The target is a STAS domain-containing protein, with this sequence: MSQQSEILHLHGPLTIKTITNVRDIVQVYLQEAASRNHALIIDIDSGEEIDLTLPQLLLSARQTAARAGVAVTLSKPADGNFLIVLQRAGLLGGDRQEDSFWLEGKAA

The starting design is an 84-residue minibinder: VKISEEELLRLADYIEENFNEDDLDFDDEFFDEESFEQLYSIVKALLERDFDDDDYDLIIEALWFILTFFGPPYFREAIRRLRA

Structure prediction before any mutation:
């Protein structure tokens, strides 16, 4: 069954230097999605500088969102610098639910 | 080559020596104990595999994240578990 969705576009460097601001934005969108019974779609500008803090934030957000009944998905399969950091960190290469999260996208 | 206990303790010391207290941003509504356990498992998996010098930045990034958003007690707990 399809829900309405909130779409969050993440821009700028997505690294340890910026991740606290990124967390604040994600938290606001999660709160809005929960209050409206919407899903949350996260659109990552994968041409930006990205380090491991972004995947860590997204996993935490997804877990917190699940307790509030909010599905969190990516707008597209991970690519670019995002895919590179996922590969380097060993977050790809299983058949677990997490691989589906990174490699399957849902258009808004 | 897997990280040794001595190397882990050196990384932990490096992170604590270079961490700016102004960067702490505890948020237990967003980062709860279930999130800590999930992130801990990522760090543990990184440390249990063979990696090269280029992979140390990943470990630093993962541990800095825990220190920043979960705070020093959780950071010290993560290090304690990784040594066990």
């Amino acid at each position: 069954m399809s829900q309405q969705s909130e779409i969050l576009h993440l821009h700028g460097p997505l690294t340890i230097k910026t991740i606290t601001n990124v967390r604040d934005i994600v938290q606001v969108y999660l709160q809005e999605a929960a209050s409206r019974n919407h899903a949350l779609i996260i659109d990552i500008d994968s041409g930006e500088e990205i380090d491991l803090t972004l995947p860590q934030l997204l996993l935490s957000a997804r877990q917190t969102a699940a307790r509030a009944g909010v599905a969190v998905t990516l707008s597209k399969p991970a690519d670019g610098n995002f895919l590179i950091v996922l590969q380097r960190a060993g977050l790809l290469g299983g058949d677990r639910q997490e691989d589906s999260f990174w490699l399957e996208g849902k258009a808004a | 080559v897997k990280i040794s206990e001595e190397e882990l303790l050196r990384l932990a010391d490096y992170i604590e020596e270079n961490f700016n207290e102004d960067d702490l941003d505890f948020d237990d509504e967003f980062f709860d104990e279930e999130s800590f356990e999930q992130l801990y498992s990522i760090v543990k998996a990184l440390l249990e595999r063979d990696f090269d010098d280029d992979d140390y930045d990943l470990i630093i990034e993962a541990l800095w994240f825990i220190l920043t958003f979960f705070g020093p007690p959780y950071f010290r707990e993560a290090i304690r578990r990784l040594r066990a």

The site is a mostly helical face of the target. Its hydrophobic side chains, including Ile16, Ile19, Leu52, Leu57 and Leu91, lie among polar ones such as Gln56, Ser60 and Gln63 and charged ones such as Arg23, Asp51, Arg67 and Arg88. The binder meets this face with its second and third helices and the acidic loop leading into helix 2. All the structures and effects described here are computed, from predicted complexes assessed at their interface, and none is measured. Each mutant is made from, and compared with, the best design so far, called the working design.

Q38R, in binder helix 2, makes predicted binding weaker. Gln38 only grazes target Leu59, Ser60 and Gln63, whereas the arginine rests against Leu59. Other contacts shift too. A salt bridge appears between binder Asp52 and target Arg88, but hydrogen bonds from binder Phe30 to target Thr64 and from binder Glu61 to target Leu52 disappear. The losses may outweigh the gains, and the starting design stays.

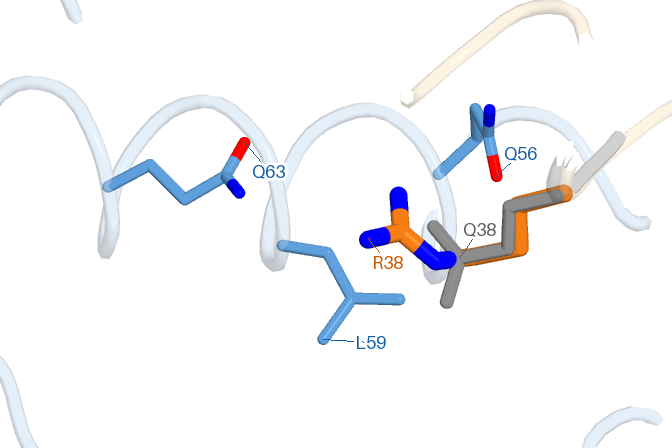
Q38R beside target Gln56, Leu59 and Gln63, with the old binder laid onto the new pose, the old side chain gray, the new one orange and target residues blue. These views use one predicted model apiece and draw its polar contacts as dashes; the discussion ignores those that don't recur across predictions.

E61Q, in helix 3, makes predicted binding stronger. Glu61 lies against target Asp51 and Leu52 and hydrogen-bonds to the Leu52 backbone, which places its negative charge close to that of Asp51. Glutamine keeps the packing and the hydrogen bond without the charge, so relief of repulsion is the likely benefit. The binder's acidic loop also gains contact with target Arg67. E61Q enters the working design.

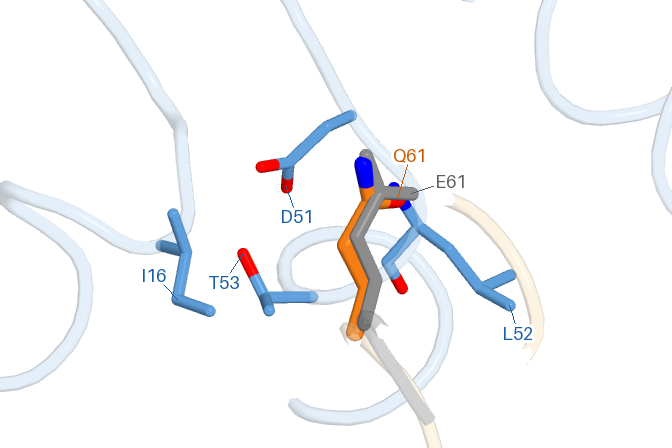
E61Q with target Ile16, Asp51, Leu52 and Thr53.

D32N, in the acidic loop, is predicted to destabilize the complex greatly. Asp32 leans on target Arg67 and forms a salt bridge with it, which a neutral amide cannot do. The mutant cannot be placed reliably on the target, so its contacts are unknown. The charge pair may help anchor the loop in this particular design, and Asp32 is retained.

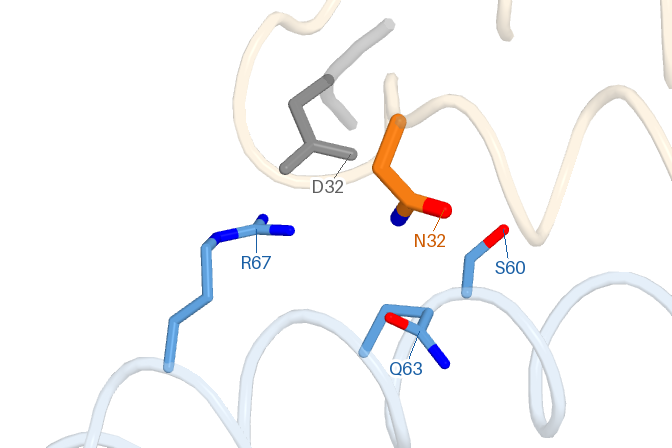
D32N near target Ser60, Gln63 and Arg67.

D28S, in the same loop, leaves the modelled interaction about the same. Neither aspartate nor serine makes lasting contact with the target, which fits the outcome. Elsewhere, binder Gln38 settles against target Leu59 while binder Asp32 loses its packing against target Arg67. The mutation is not kept.

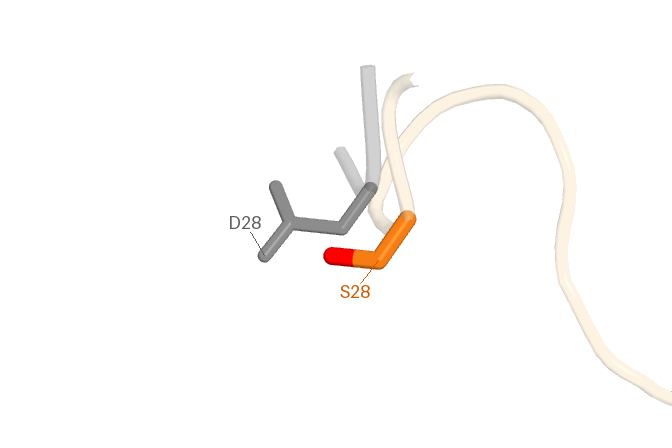
D28S, with no target residue close enough to be drawn.

With R49W, in the loop between helices 2 and 3, predicted binding is far weaker. Arg49 hydrogen-bonds to the backbone of target Arg88 and Ala89. A long, flexible hydrogen-bond donor suits exposed backbone, and a rigid indole probably cannot reach it in the same way. The mutant's position on the target is too uncertain to confirm this. Arg49 stays.

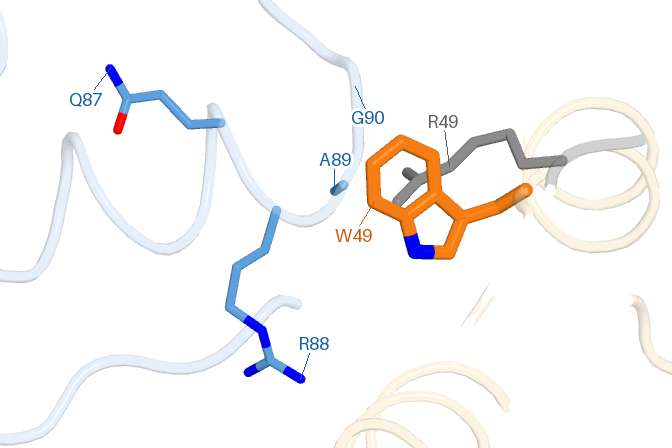
R49W laid onto the earlier design's pose, beside target Gln87, Arg88, Ala89 and Gly90.

F30M in the acidic loop and L39N in helix 2 are together predicted to stabilize the complex. Phe30 spreads across target Arg23, Gln27, Leu30, Leu57, Ala61 and Thr64, while the slimmer methionine covers a smaller patch at Gln27, Ser60 and Ala61. Leu39 simply rests against target Gln56, whereas asparagine hydrogen-bonds to both Gln56 and Ser60. Nearby, binder Ser35 gains hydrogen bonds to target Ser60 and Gln63, although binder Glu34 loses its bond to Gln63. An amide plausibly suits this polar stretch better than leucine does, and methionine may let the loop settle differently, but neither mutation is tested alone. Both are carried forward.

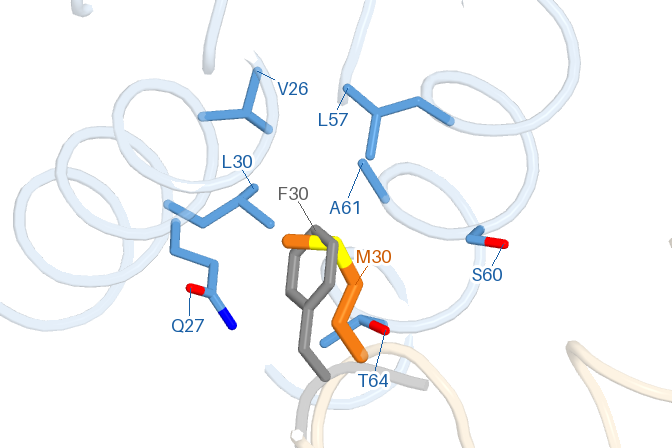
F30M among target Val26, Gln27, Leu30, Leu57, Ser60, Ala61 and Thr64.

The mutant carrying Q61D and A62N, both in helix 3, is far inferior by the score. Gln61 sits against target Asp51 and Leu52, and the backbone of Ala62 hydrogen-bonds to target Gln56. The prediction gives no dependable arrangement for the mutant. Aspartate would return a negative charge to the neighborhood of target Asp51, and asparagine may crowd a close approach to the target. Either could be responsible, and neither is kept.

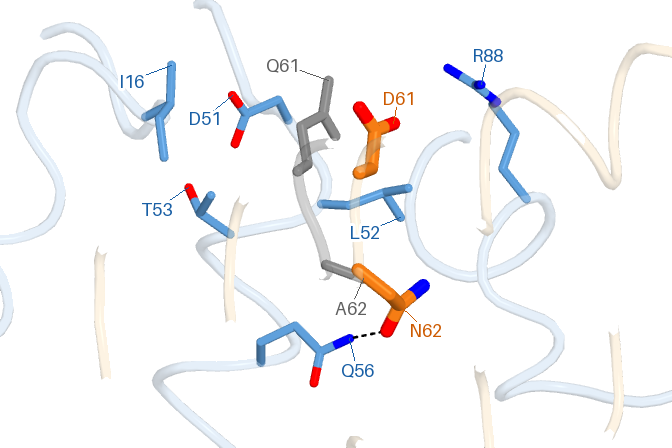
Q61D and A62N with target Ile16, Asp51, Leu52, Thr53, Gln56 and Arg88.

With L58V and A62L, also in helix 3, the modelled interaction gets much weaker. Leu58 spans target Leu52 and Arg88, but the shorter valine reaches only Leu52. Leu62 keeps alanine's backbone hydrogen bond to target Gln56 and adds packing against Leu52 and Gln56. Meanwhile, the salt bridge from binder Asp57 to target Arg88 disappears, as does the hydrogen bond from binder Ser35 to target Gln63. A looser hold on Arg88, or extra bulk at position 62 displacing the helix, could explain the result. The working design is unchanged.

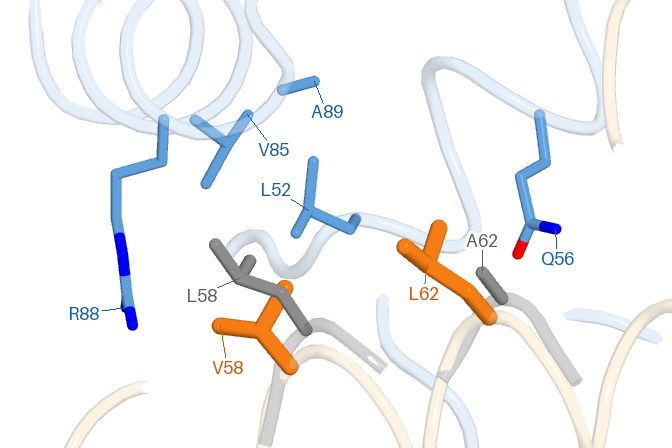
L58V and A62L with target Leu52, Gln56, Val85, Arg88 and Ala89.

Q38R, now made on a design carrying F30M, L39N and E61Q, is predicted to be helpful. Gln38 already touches target Leu59 here, and arginine preserves that contact while forming a salt bridge with target Glu98. That bridge is absent when the same mutation is made on the starting design. The intervening mutations may position helix 2 so that the arginine can reach its partner. Q38R joins the working design.

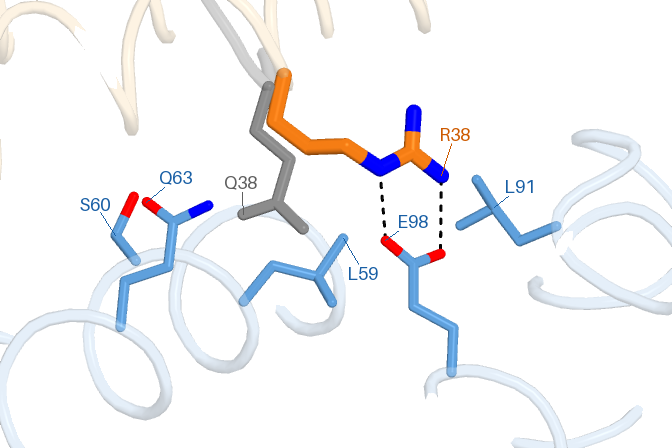
Q38R with target Leu59, Ser60, Gln63, Leu91 and Glu98.

Pairing D27M in the acidic loop with L58F in helix 3 makes predicted binding much weaker. Asp27 hydrogen-bonds to target Gln27, whereas methionine lies against target Arg23 and Leu57. Phenylalanine at 58 keeps contact with target Arg88 and reaches Val85 and Ala89, but gives up Leu52. The loop also loses its contacts from Glu29 and Met30 to target Thr64, and from Phe31 to target Leu57. This suggests that the new hydrophobic contacts come at the cost of a well-seated loop, though the effects of the two mutations cannot be separated. Both are dropped.

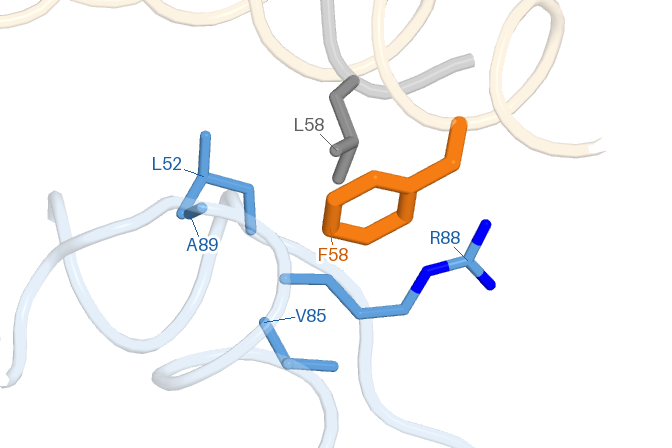
L58F beside target Leu52, Val85, Arg88 and Ala89.

D54E, early in helix 3, scores about level with the working design. Both residues hydrogen-bond to target Arg88 through their backbone, so side-chain length probably matters little. In the acidic loop, Asp28 gains a salt bridge with target Arg23 as Asp27 loses its hydrogen bond to target Gln27. Asp54 remains.

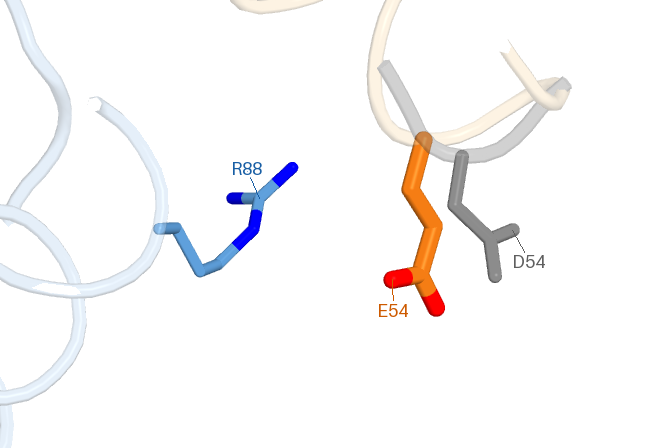
D54E next to target Arg88.

D32N in the acidic loop, combined with S41A in helix 2, is predicted to be harmless but no improvement. The salt bridge from Asp32 to target Arg67 gives way to a glancing contact, and position 41 has no consistent target partner as either serine or alanine. This contrasts with the large predicted loss from D32N earlier. The contacts since gained along helix 2 may make the bridge dispensable, although compensation by S41A cannot be excluded. The pair is not adopted.

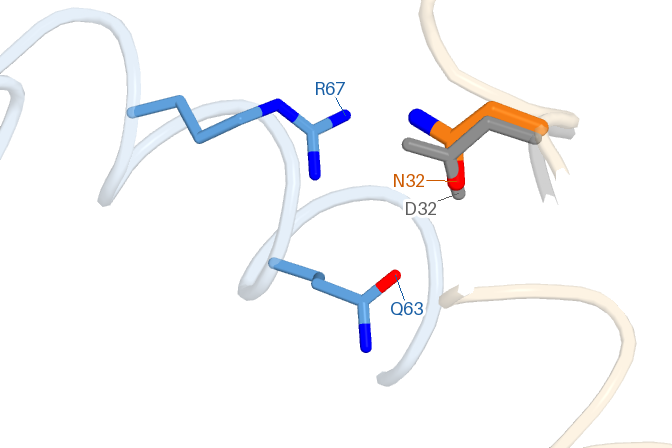
D32N beside target Gln63 and Arg67.

F69M, late in helix 3, leaves predicted binding essentially unchanged. Methionine covers the same target residues as phenylalanine, namely Ile19, Thr20 and Arg23. This patch appears to accept a sizeable nonpolar side chain with or without an aromatic ring. The working design keeps Phe69.

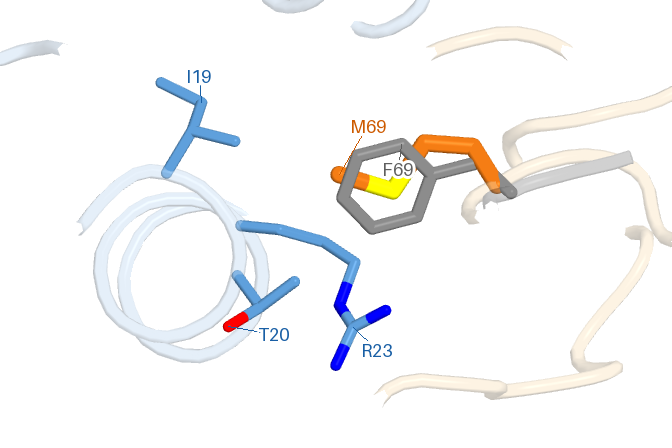
F69M with target Ile19, Thr20 and Arg23.

L46V in helix 2 and L58F in helix 3 are jointly predicted to destabilize the complex. Leu46 sits against target Ala89, which the shorter valine scarcely reaches. Phe58 this time retains leucine's contacts with target Leu52 and Arg88 while adding Val85 and Ala89, and binder Ile42 also gains contact with Leu52. The cost may come from thinner packing at position 46 or from fitting a ring in at position 58, and the contacts do not settle which. Both leucines stay.

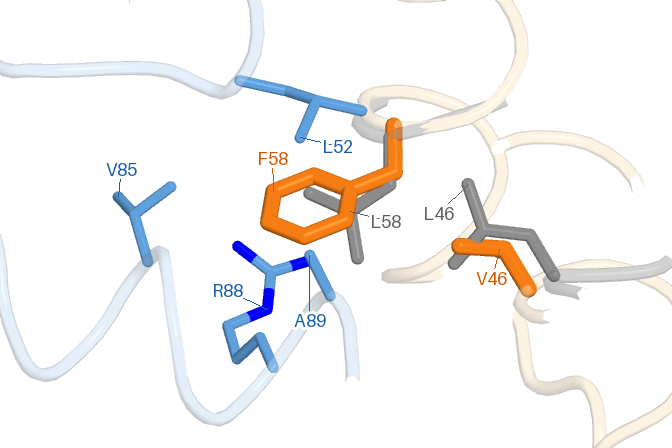
L58F and L46V with target Leu52, Val85, Arg88 and Ala89.

F19Y, in a binder loop, makes no appreciable difference to the modelled interaction. Neither ring engages the target persistently, so the added hydroxyl has no evident partner there. Binder Asp23 picks up contact with target Thr20, and binder Met30 trades target Thr64 for Ser60. The mutation is left out.

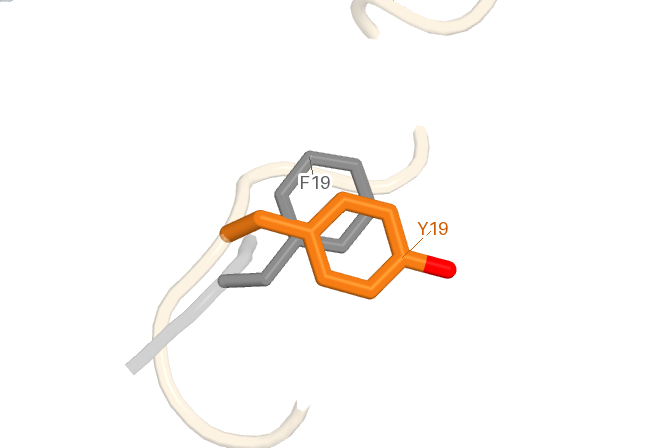
F19Y, with no target residue near enough to appear.

W64A, in helix 3, is predicted to be roughly neutral. Trp64 covers target Ile16, Ile19 and Thr53, while alanine touches only Ile16. Binder Phe19 also comes into contact with Ile16 and may partly make up for the missing indole, but the contacts do not fully explain why so large a truncation is tolerated. Trp64 is retained.

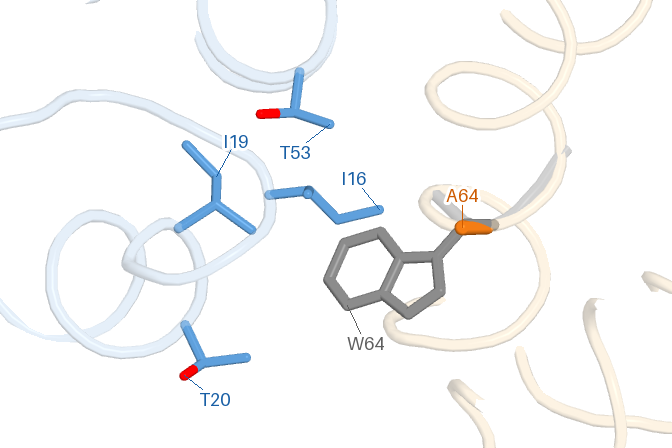
W64A with target Ile16, Ile19, Thr20 and Thr53.

The best design overall carries F30M, Q38R, L39N and E61Q. Its predicted binding is far stronger than that of the starting design, and its interface is modelled with confidence. Its sequence is: VKISEEELLRLADYIEENFNEDDLDFDDEMFDEESFERNYSIVKALLERDFDDDDYDLIIQALWFILTFFGPPYFREAIRRLRA

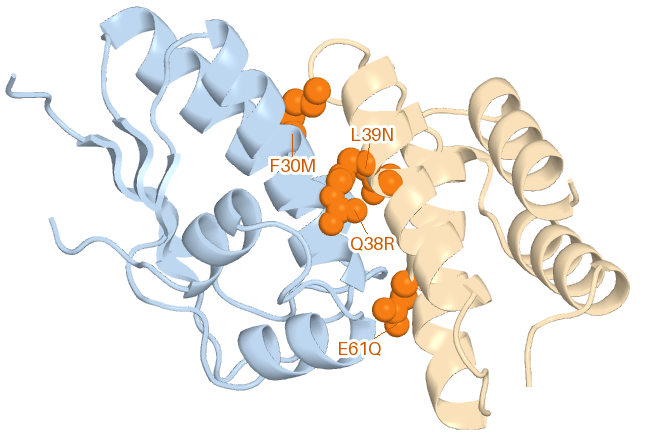
The whole final complex, with the target pale blue, the binder pale orange and the side chains that differ from the start shown as orange spheres.

For this target, the predictions favor nonpolar packing interleaved with well-matched polar groups. The clearest preference is a neutral amide at binder position 61, which can hydrogen-bond to the target's Leu52 backbone without repelling Asp51. Arginine at binder position 38 is favored when it can reach target Glu98. Binder Asn39, facing target Gln56, and Met30, in the acidic loop, are favored as a pair. At the target's Arg88 and Ala89, the predictions support keeping binder Arg49 for backbone hydrogen bonding and leucines at positions 46 and 58 for packing, along with a small alanine at 62 facing target Gln56. The evidence for 46, 58 and 62 comes only from double mutants. Binder Phe31, Ile42 and Phe65 supply further packing in the models, but are untested.

The predictions argue against an acid beside target Asp51 and against tryptophan at binder position 49. Less certainly, they disfavor resizing the binder's Leu46, Leu58 or Ala62, or replacing its Asp27 with a hydrophobic residue. Binder Asp32 is the safer choice opposite target Arg67, since asparagine is tolerated in only one of the two settings tried. Binder positions 19, 28, 54, 64 and 69 accept the substitutions made there with little predicted effect, and look like the places with most freedom.